A phenylalanine on a helical face of the target offered the binder a hydrophobic foothold beside a stretch of polar and charged side chains. The target was an Asp23/Gls24 family envelope stress response protein from Cytobacillus, and the binder was a nanobody. All structures and binding outcomes described here were predicted by a model rather than measured.

Target sequence: MRLLDYSNPETKKVTKYIISSIVESNIKYVANSEDEQERITLLKKSSDDVSIFFFEDYIYITAKLSVYAYKGLITDLLIIQKQVMEEIRLFTGLICEGVNLQIEKCMLMAGEKKKDA

Starting nanobody: QVQLVESGGGSVQAGGSLRLSCAASGNISSLFAMGWFRQGPGKEREGVASIFVKFGFTYYTDSVKGRFTISQDNAKNTIYLQMNSLKPEDTAMYFCAGSQYSRAFYNDESGVNYWGRGTQVTVSS

Folding the sequences together gives this model.
């Protein structure tokens, strides 16, 4: 799909759905591996967590996230950013100049709880 | 788990047509994408065509554009590859592939979760 008219509400909704799906897929690919723990998710698990700013031929993306703290979180977020930018270009033709992965909630991993002493 | 079963391979003369089918079963709701890879004699396996089943988007490797068409039947969890104007260089084992990730199908096998057994297509000159 190519984005033809940024002022068209239906085009914006479809573009947002595609982009949020790309974000979620890359989160799953990079961070939510074989143990099936959801270590990174969109905050409300909704496309509403993804905002698109259109500027001329470019877009900027902000995704609001809920994360668990784990070793490699920042590295995984960087990989997700890069891969999302690549795939937006591939699927939509839009040039994404930035993906801001905004951490809104940060929690401890389920198996990392401390016992009180 | 997802199982993929191909059908429709065979032999045809150059300029002919074949239609491949790939039926998916099992946990198919997890699939983001399905598609076809092929491996010709002495070559590495390469992507041919893919469809992002969630969105209906398709794309093709350059050598098959305009000749091959990938499609899906949402009700039957089946994708098809219509191959027209076949050339001897299209001779290959064709593999159905499925992925739960958007990242699969960029001319490599990264992110492919499920493979079919393959079906042979032979195009004689």
């Amino acid at each position: 799909m190519r984005l033809l008219d940024y002022s068209n509400p239906e085009t914006k909704k479809v573009t947002k759905y595609i982009i949020s799906s790309i974000v979620e897929s890359n989160i799953k690919y990079v961070a939510n591996s074989e143990d099936e723990q959801e270590r990174i998710t969109l905050l409300k698990k909704s496309s509403d967590d993804v905002s698109i700013f259109f500027f001329e031929d470019y877009i900027y993306i902000t995704a609001k996230l809920s994360v668990y703290a784990y070793k490699g979180l920042i590295t995984d977020l960087l990989i997700i950013q890069k891969q999302v930018m690549e795939e937006i270009r591939l699927f939509t033709g839009l040039i994404c100049e930035g993906v801001n992965l905004q951490i809104e909630k940060c929690m401890l991993m389920a198996g990392e709880k401390k016992k009180d002493a | 788990q997802v199982q993929l079963v191909e059908s429709g391979g065979g032999s045809v003369q150059a300029g002919g047509s074949l239609r491949l089918s790939c039926a998916a079963s099992g946990n198919i709701s997890s699939l983001f994408a399905m598609g076809w890879f092929r491996q010709g004699p002495g070559k590495e396996r390469e992507g041919v065509a893919s469809i992002f089943v969630k969105f209906g988007f398709t794309y093709y490797t350059d050598s098959v554009k305009g000749r091959f068409t990938i499609s899906q039947d949402n009700a039957k969890n089946t994708i098809y590859l219509q191959m027209n104007s076949l050339k001897p260089e299209d001779t290959a084992m064709y593999f159905c592939a499925g992925s739960q990730y958007s990242r699969a199908f960029y001319n490599d096998e990264s992110g492919v979760n499920y493979w079919g057994r393959g079906t042979q297509v032979t195009v004689s000159s």

Residues are numbered sequentially along each chain, not by an antibody scheme. Initially, the binder's CDR2 loop covered target Tyr17, Ile18 and that phenylalanine, Phe91. CDR1 lay against target Ser21 and Ser25, while CDR3 reached Ser25, Lys28, Tyr29, Gln83, Glu87 and Leu90.

## Candidate 1: Y101S

With Y101S in CDR3, predicted binding was far weaker. Binder Tyr101 had rested against target Lys28 and Tyr29, and the serine variant could not be placed reliably. Serine was probably too small to replace the ring's broad contact. The starting nanobody remained the working design.

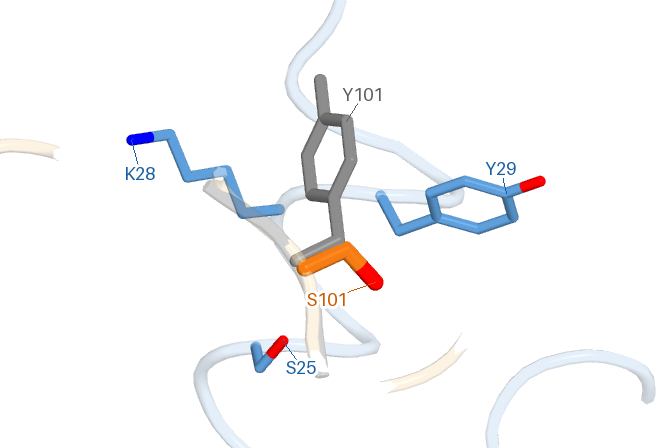
Y101S is overlaid on the earlier pose, with the old side chain gray, the new one orange, and target Ser25, Lys28 and Tyr29 blue. Throughout, dashed lines are the polar contacts of just the one model drawn; the text goes by what most predictions agree on, which may be fewer bonds.

## Candidate 2: F55L and G111A

Together, F55L and G111A raised predicted affinity, and both entered the working design. In CDR2, Leu55 kept the phenylalanine's contacts with target Tyr17 and Ile18 but not Ser21. CDR3 position 111 only grazed target Tyr29, before and after. Binder Phe52 left target Phe91, and binder Arg103 lost its hydrogen bond to target Gln83, so the contacts did not explain the gain.

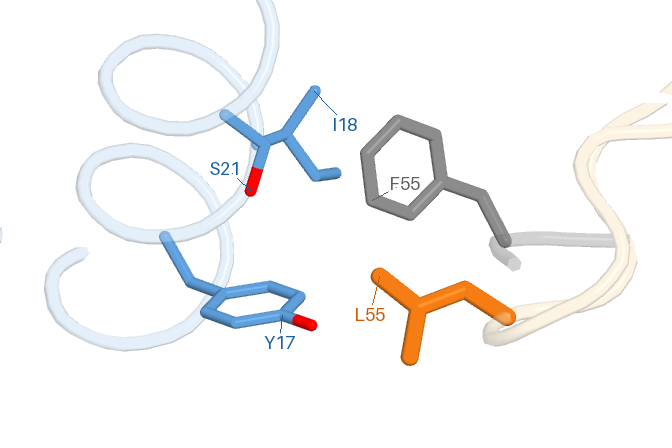
F55L is shown with target Tyr17, Ile18 and Ser21.

## Candidate 3: S102G and A111G

Computed binding went down sharply with S102G and A111G, and neither was kept. Binder Ser102 had hydrogen-bonded to target Ser25, Asn26 and Glu87, whereas binder Ala111 merely brushed target Tyr29. No dependable binding position emerged. Since the starting nanobody had accommodated Gly111, losing the serine hydroxyl was the likelier cause.

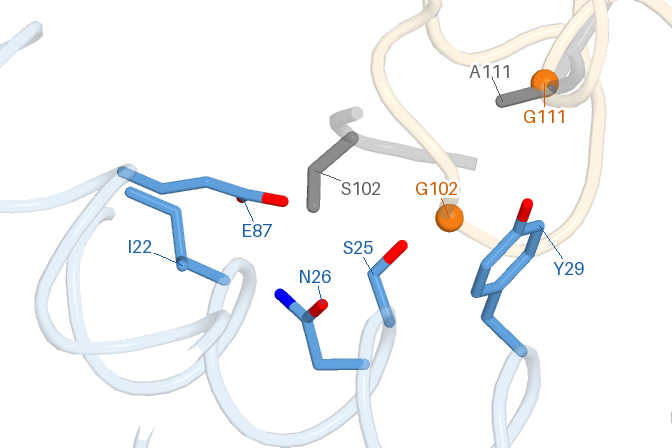
S102G and A111G are overlaid on the earlier pose near target Ser25, Asn26, Tyr29 and Glu87.

## Candidate 4: S102T

S102T left predicted binding about the same and was not adopted. Threonine preserved the hydrogen bonds to target Ser25 and Glu87, lost the one to Asn26, and added packing against Ser21, Ile22 and Ser25. Binder Phe52 and Phe105 also gained contact with target Phe91. The retained hydroxyl apparently sufficed here, with no net benefit from the extra methyl group.

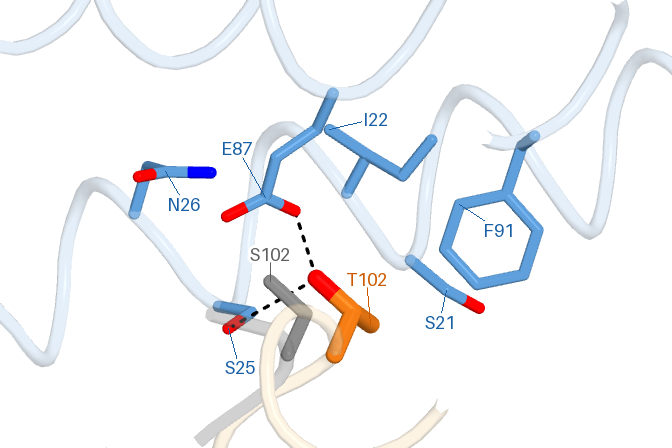
S102T is shown with target Ser21, Ile22, Ser25, Asn26 and Glu87.

## Candidate 5: S102T and Y106W

The pair S102T and Y106W was inferior by the score and was set aside. Binder Tyr106 had touched target Glu87, Leu90 and Phe91 and hydrogen-bonded to the Glu87 backbone. Tryptophan retained only Leu90 and Phe91, and binder Arg103 traded its salt bridge with target Glu87 for a backbone hydrogen bond. As S102T alone had been neutral in this design, the bulky indole probably disturbed the fit around Glu87.

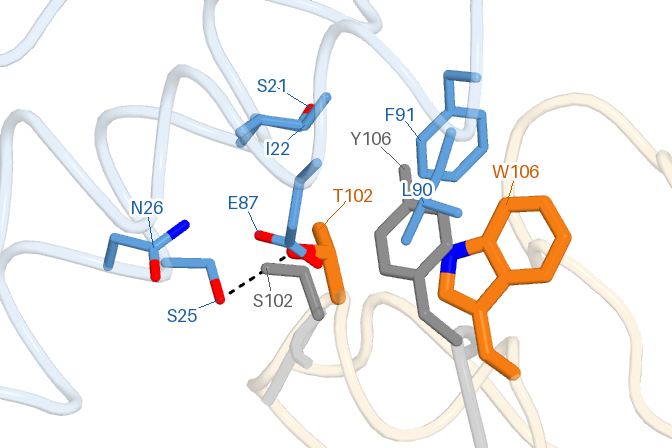
S102T and Y106W appear beside target Ser25, Glu87, Leu90 and Phe91.

## Candidate 6: Y101D and R103H

Predicted affinity fell steeply with Y101D and R103H, leaving the working design unchanged. Binder Tyr101 had covered target Lys28 and Tyr29, while binder Arg103 had lain against target Tyr29 and Gln83 and formed salt bridges with Glu86 and Glu87. The model could not settle on a complex. Aspartate lacks the ring and histidine is shorter than arginine and mostly uncharged, so either mutation could have been responsible.

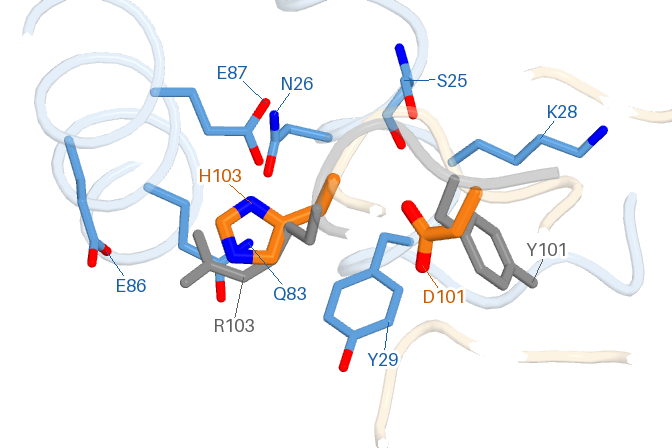
Y101D and R103H are overlaid on the earlier pose near target Lys28, Tyr29, Gln83, Glu86 and Glu87.

## Candidate 7: Y106V

Y106V made predicted binding stronger and joined the working design. Valine gave up the hydrogen bond to the target's Glu87 backbone but still touched Glu87, Leu90 and Phe91. Binder Phe52 and Tyr59 gained contact with target Phe91 and Leu90, respectively, and binder Ser110 hydrogen-bonded to target Tyr29. A compact hydrophobic side chain may have let the surrounding loops sit closer.

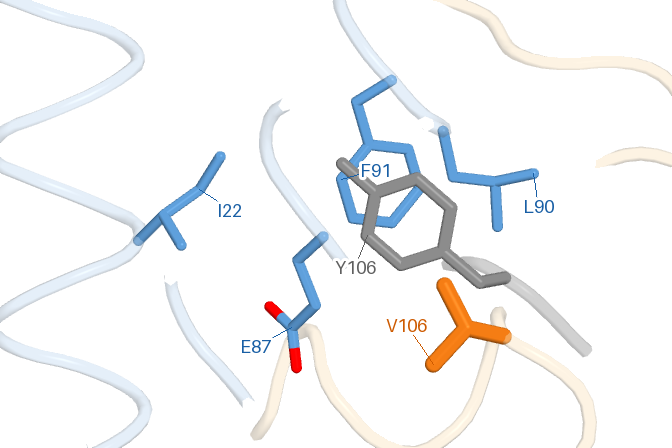
Y106V is shown with target Ile22, Glu87, Leu90 and Phe91.

## Candidate 8: F32I and V106L

The combination of F32I and V106L was expected to hurt greatly and was dropped. Phe32 in CDR1 had leaned on target Ser21, and binder Val106 on target Glu87, Leu90 and Phe91. The variant's placement was too uncertain to assign contacts. Losing a flat ring or lengthening residue 106 might each have spoiled the fit.

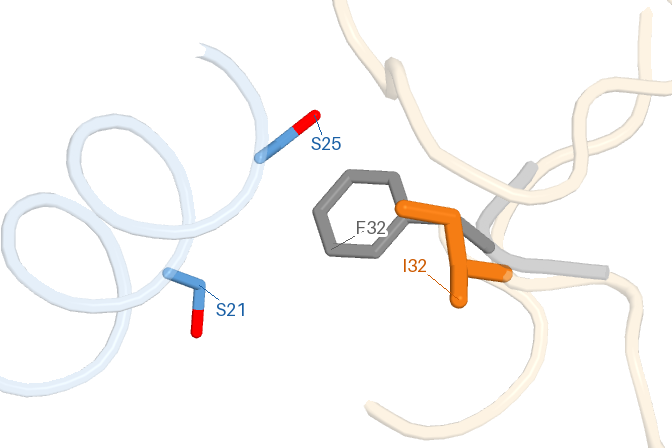
F32I is overlaid on the earlier pose beside target Ser21 and Ser25.

## Candidate 9: S102T and V106R

With S102T and V106R, computed binding went down, and neither was retained. Binder Thr102 kept the hydrogen bonds to target Ser25 and Glu87. Binder Arg106 touched target Leu90 and hydrogen-bonded to its backbone, but lost valine's contacts with Glu87 and Phe91. A long, charged side chain plausibly suited this largely hydrophobic spot poorly, although threonine may have contributed.

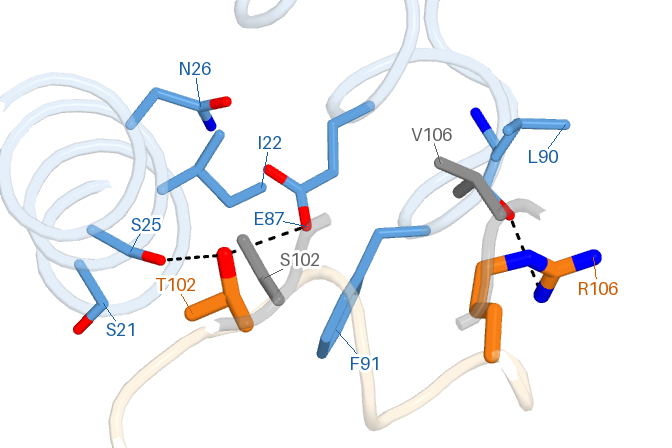
S102T and V106R appear with target Ser25, Glu87, Leu90 and Phe91.

## Candidate 10: E109P and S110G

The CDR3 pair E109P and S110G was superior by the score and was carried forward. Binder position 109 had no lasting target contact in either form, and glycine removed the hydrogen bond from binder Ser110 to target Tyr29. Elsewhere, binder Phe52 reached target Ile22, and binder Ser102 reached target Phe91. Proline and glycine often favor turns, so the pair may have acted through loop shape.

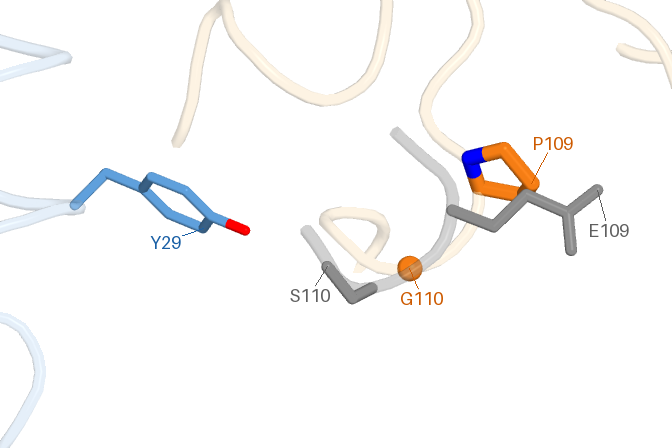
E109P and S110G are shown with target Tyr29.

## Candidate 11: A104G

A104G caused a large fall in predicted affinity and was rejected. Neither alanine nor glycine at this CDR3 position touched the target consistently, and the only contact lost was between binder Ser102 and target Phe91. That hardly explained so large an effect. Glycine may have loosened the loop carrying binder Ser102 and Arg103.

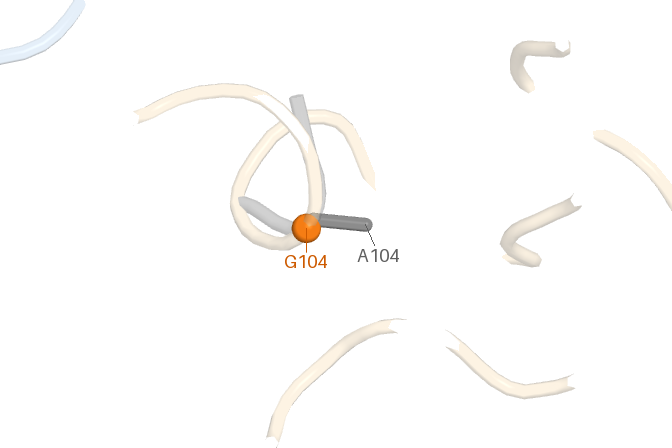
A104G is shown with no target residue near enough to draw.

## Candidate 12: F57L and A104G

Predicted binding was weaker when F57L accompanied A104G, so the working design stood. In CDR2, Leu57 kept contact with target Phe91 but lost Ile18, while binder position 104 still made no regular contact. Binder Phe52 and Tyr59 parted from target Ile22 and Phe91, respectively. Yet the decline was smaller than with A104G alone, so leucine may have partly offset the glycine in a way the contacts did not reveal.

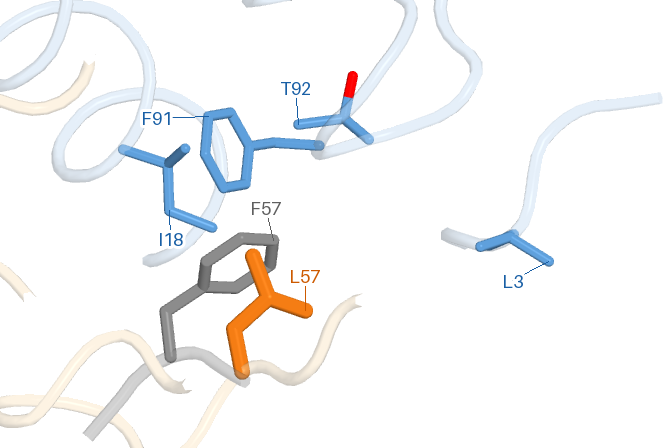
F57L is shown with target Leu3, Ile18, Phe91 and Thr92.

## Candidate 13: F57L and Y59F

Pairing F57L with Y59F was expected to hurt, and both were discarded. Binder Leu57 again missed target Ile18, whereas binder Phe59 preserved tyrosine's contacts with target Leu90 and Phe91. Binder Phe52 also lost target Ile22, and binder Ser102 lost target Phe91. Thinner hydrophobic coverage was a possible cause, but the mutations' effects could not be separated.

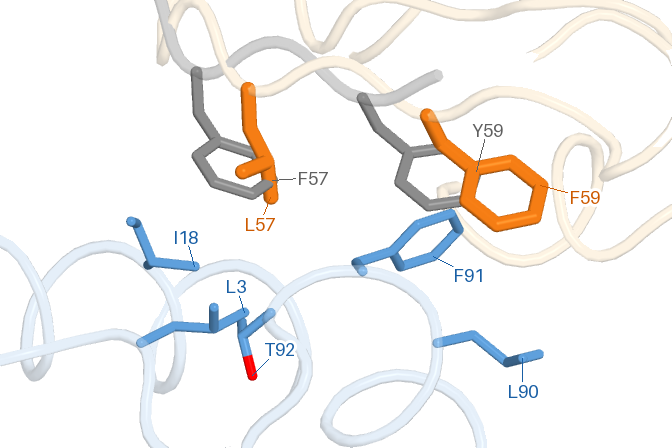
F57L and Y59F appear beside target Ile18, Leu90 and Phe91.

## Candidate 14: Y59I and Y101W

Y59I with Y101W was far inferior by the score and went no further. Binder Ile59 kept target Phe91 but lost Leu90, while binder Trp101 met target Lys28 and Tyr29 as tyrosine had. Binder Phe52 and Phe105 withdrew from target Ile22 and Phe91, respectively. Either isoleucine's shorter reach or tryptophan's bulk could have unsettled the packing.

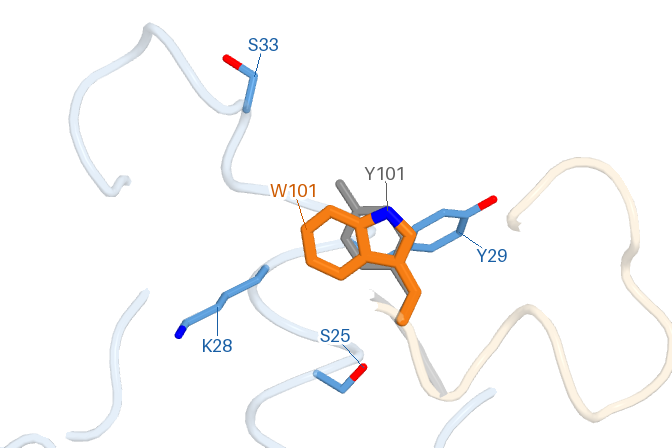
Y101W is shown with target Ser25, Lys28, Tyr29 and Ser33.

## Candidate 15: L55F

The reversion L55F made predicted binding much weaker, so leucine stayed. Binder Leu55 had touched only target Ile18, whereas phenylalanine reached Tyr17, Ile18 and Ser21. The wider contact did not explain the loss, though the ring may have fitted less comfortably against the helix. This single mutation supported a role for F55L in the earlier paired gain.

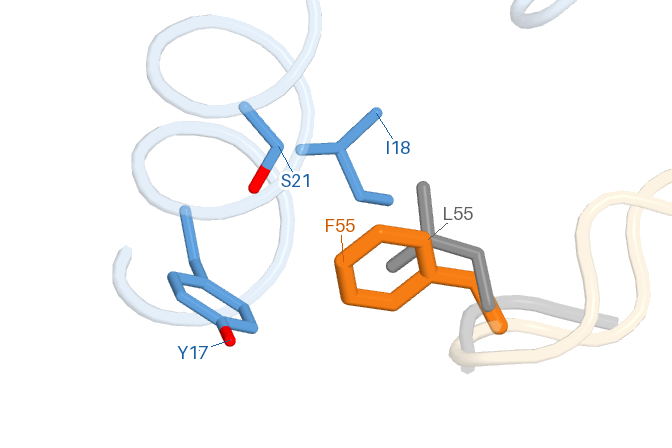
L55F is shown near target Tyr17, Ile18 and Ser21, with the old binder overlaid on the new pose.

## Candidate 16: S102T

S102T sent computed binding down sharply, and serine was retained. Threonine preserved the hydrogen bonds to target Ser25 and Glu87 and the contact with Phe91, but binder Phe52 lost target Ile22 and binder Phe105 lost target Phe91. The same mutation had been neutral before Y106V, E109P and S110G were adopted, suggesting that the altered loop left less room for a methyl group.

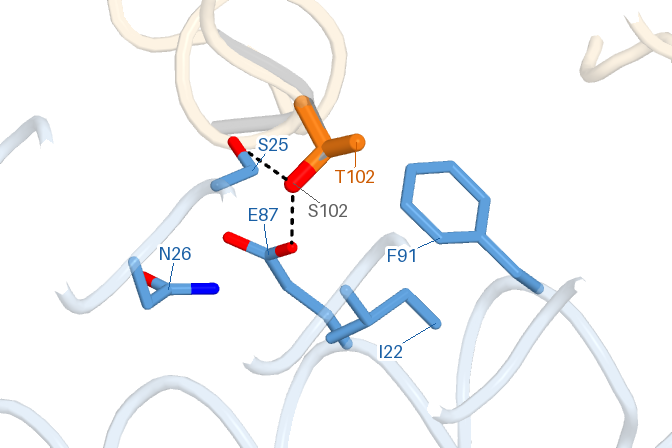
S102T is shown with target Ile22, Ser25, Asn26, Glu87 and Phe91.

## The resulting design

Candidate 10 was the best design overall, carrying F55L, Y106V, E109P, S110G and G111A. Its predicted binding was far stronger than the starting nanobody's, and its interface was modelled with confidence.

Final sequence: QVQLVESGGGSVQAGGSLRLSCAASGNISSLFAMGWFRQGPGKEREGVASIFVKLGFTYYTDSVKGRFTISQDNAKNTIYLQMNSLKPEDTAMYFCAGSQYSRAFVNDPGAVNYWGRGTQVTVSS

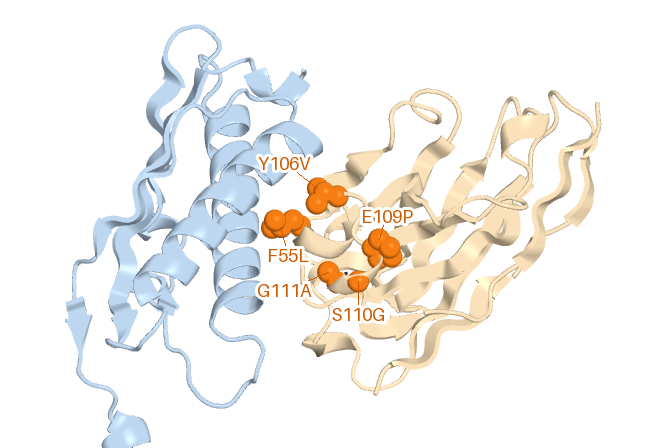
The whole final complex is shown with the target pale blue, the binder pale orange, and side chains that differ from the start as orange spheres.

## What the target favored

The predictions favored hydrophobic coverage of target Ile18, Ile22, Leu90 and especially Phe91. Binder Phe52, Phe57, Tyr59 and Phe105 supplied rings for it, but smaller aliphatic side chains were preferred at binder positions 55 (leucine) and 106 (valine).

On the polar side, the favored binder placed a small hydroxyl residue, Ser102, between target Ser25 and Glu87, and an aromatic Tyr101 against target Lys28 and Tyr29. It also kept a positive Arg103 beside target Glu86 and Glu87, Phe32 against target Ser21 and Ser25, and Gln100 hydrogen-bonded to target Lys28, although none of these was tested alone. Binder Ala104 and the Pro109 and Gly110 pair were preferred without consistent target contact, probably for loop shape.

The predictions argued against serine at binder position 101, glycine at 104, phenylalanine at 55 and, in the final loop, threonine at 102. Paired mutations also cast doubt on glycine at 102 and on tryptophan or arginine at 106. Overall, they favored side chains sized to fit their neighbors, even where a larger one touched more of the target.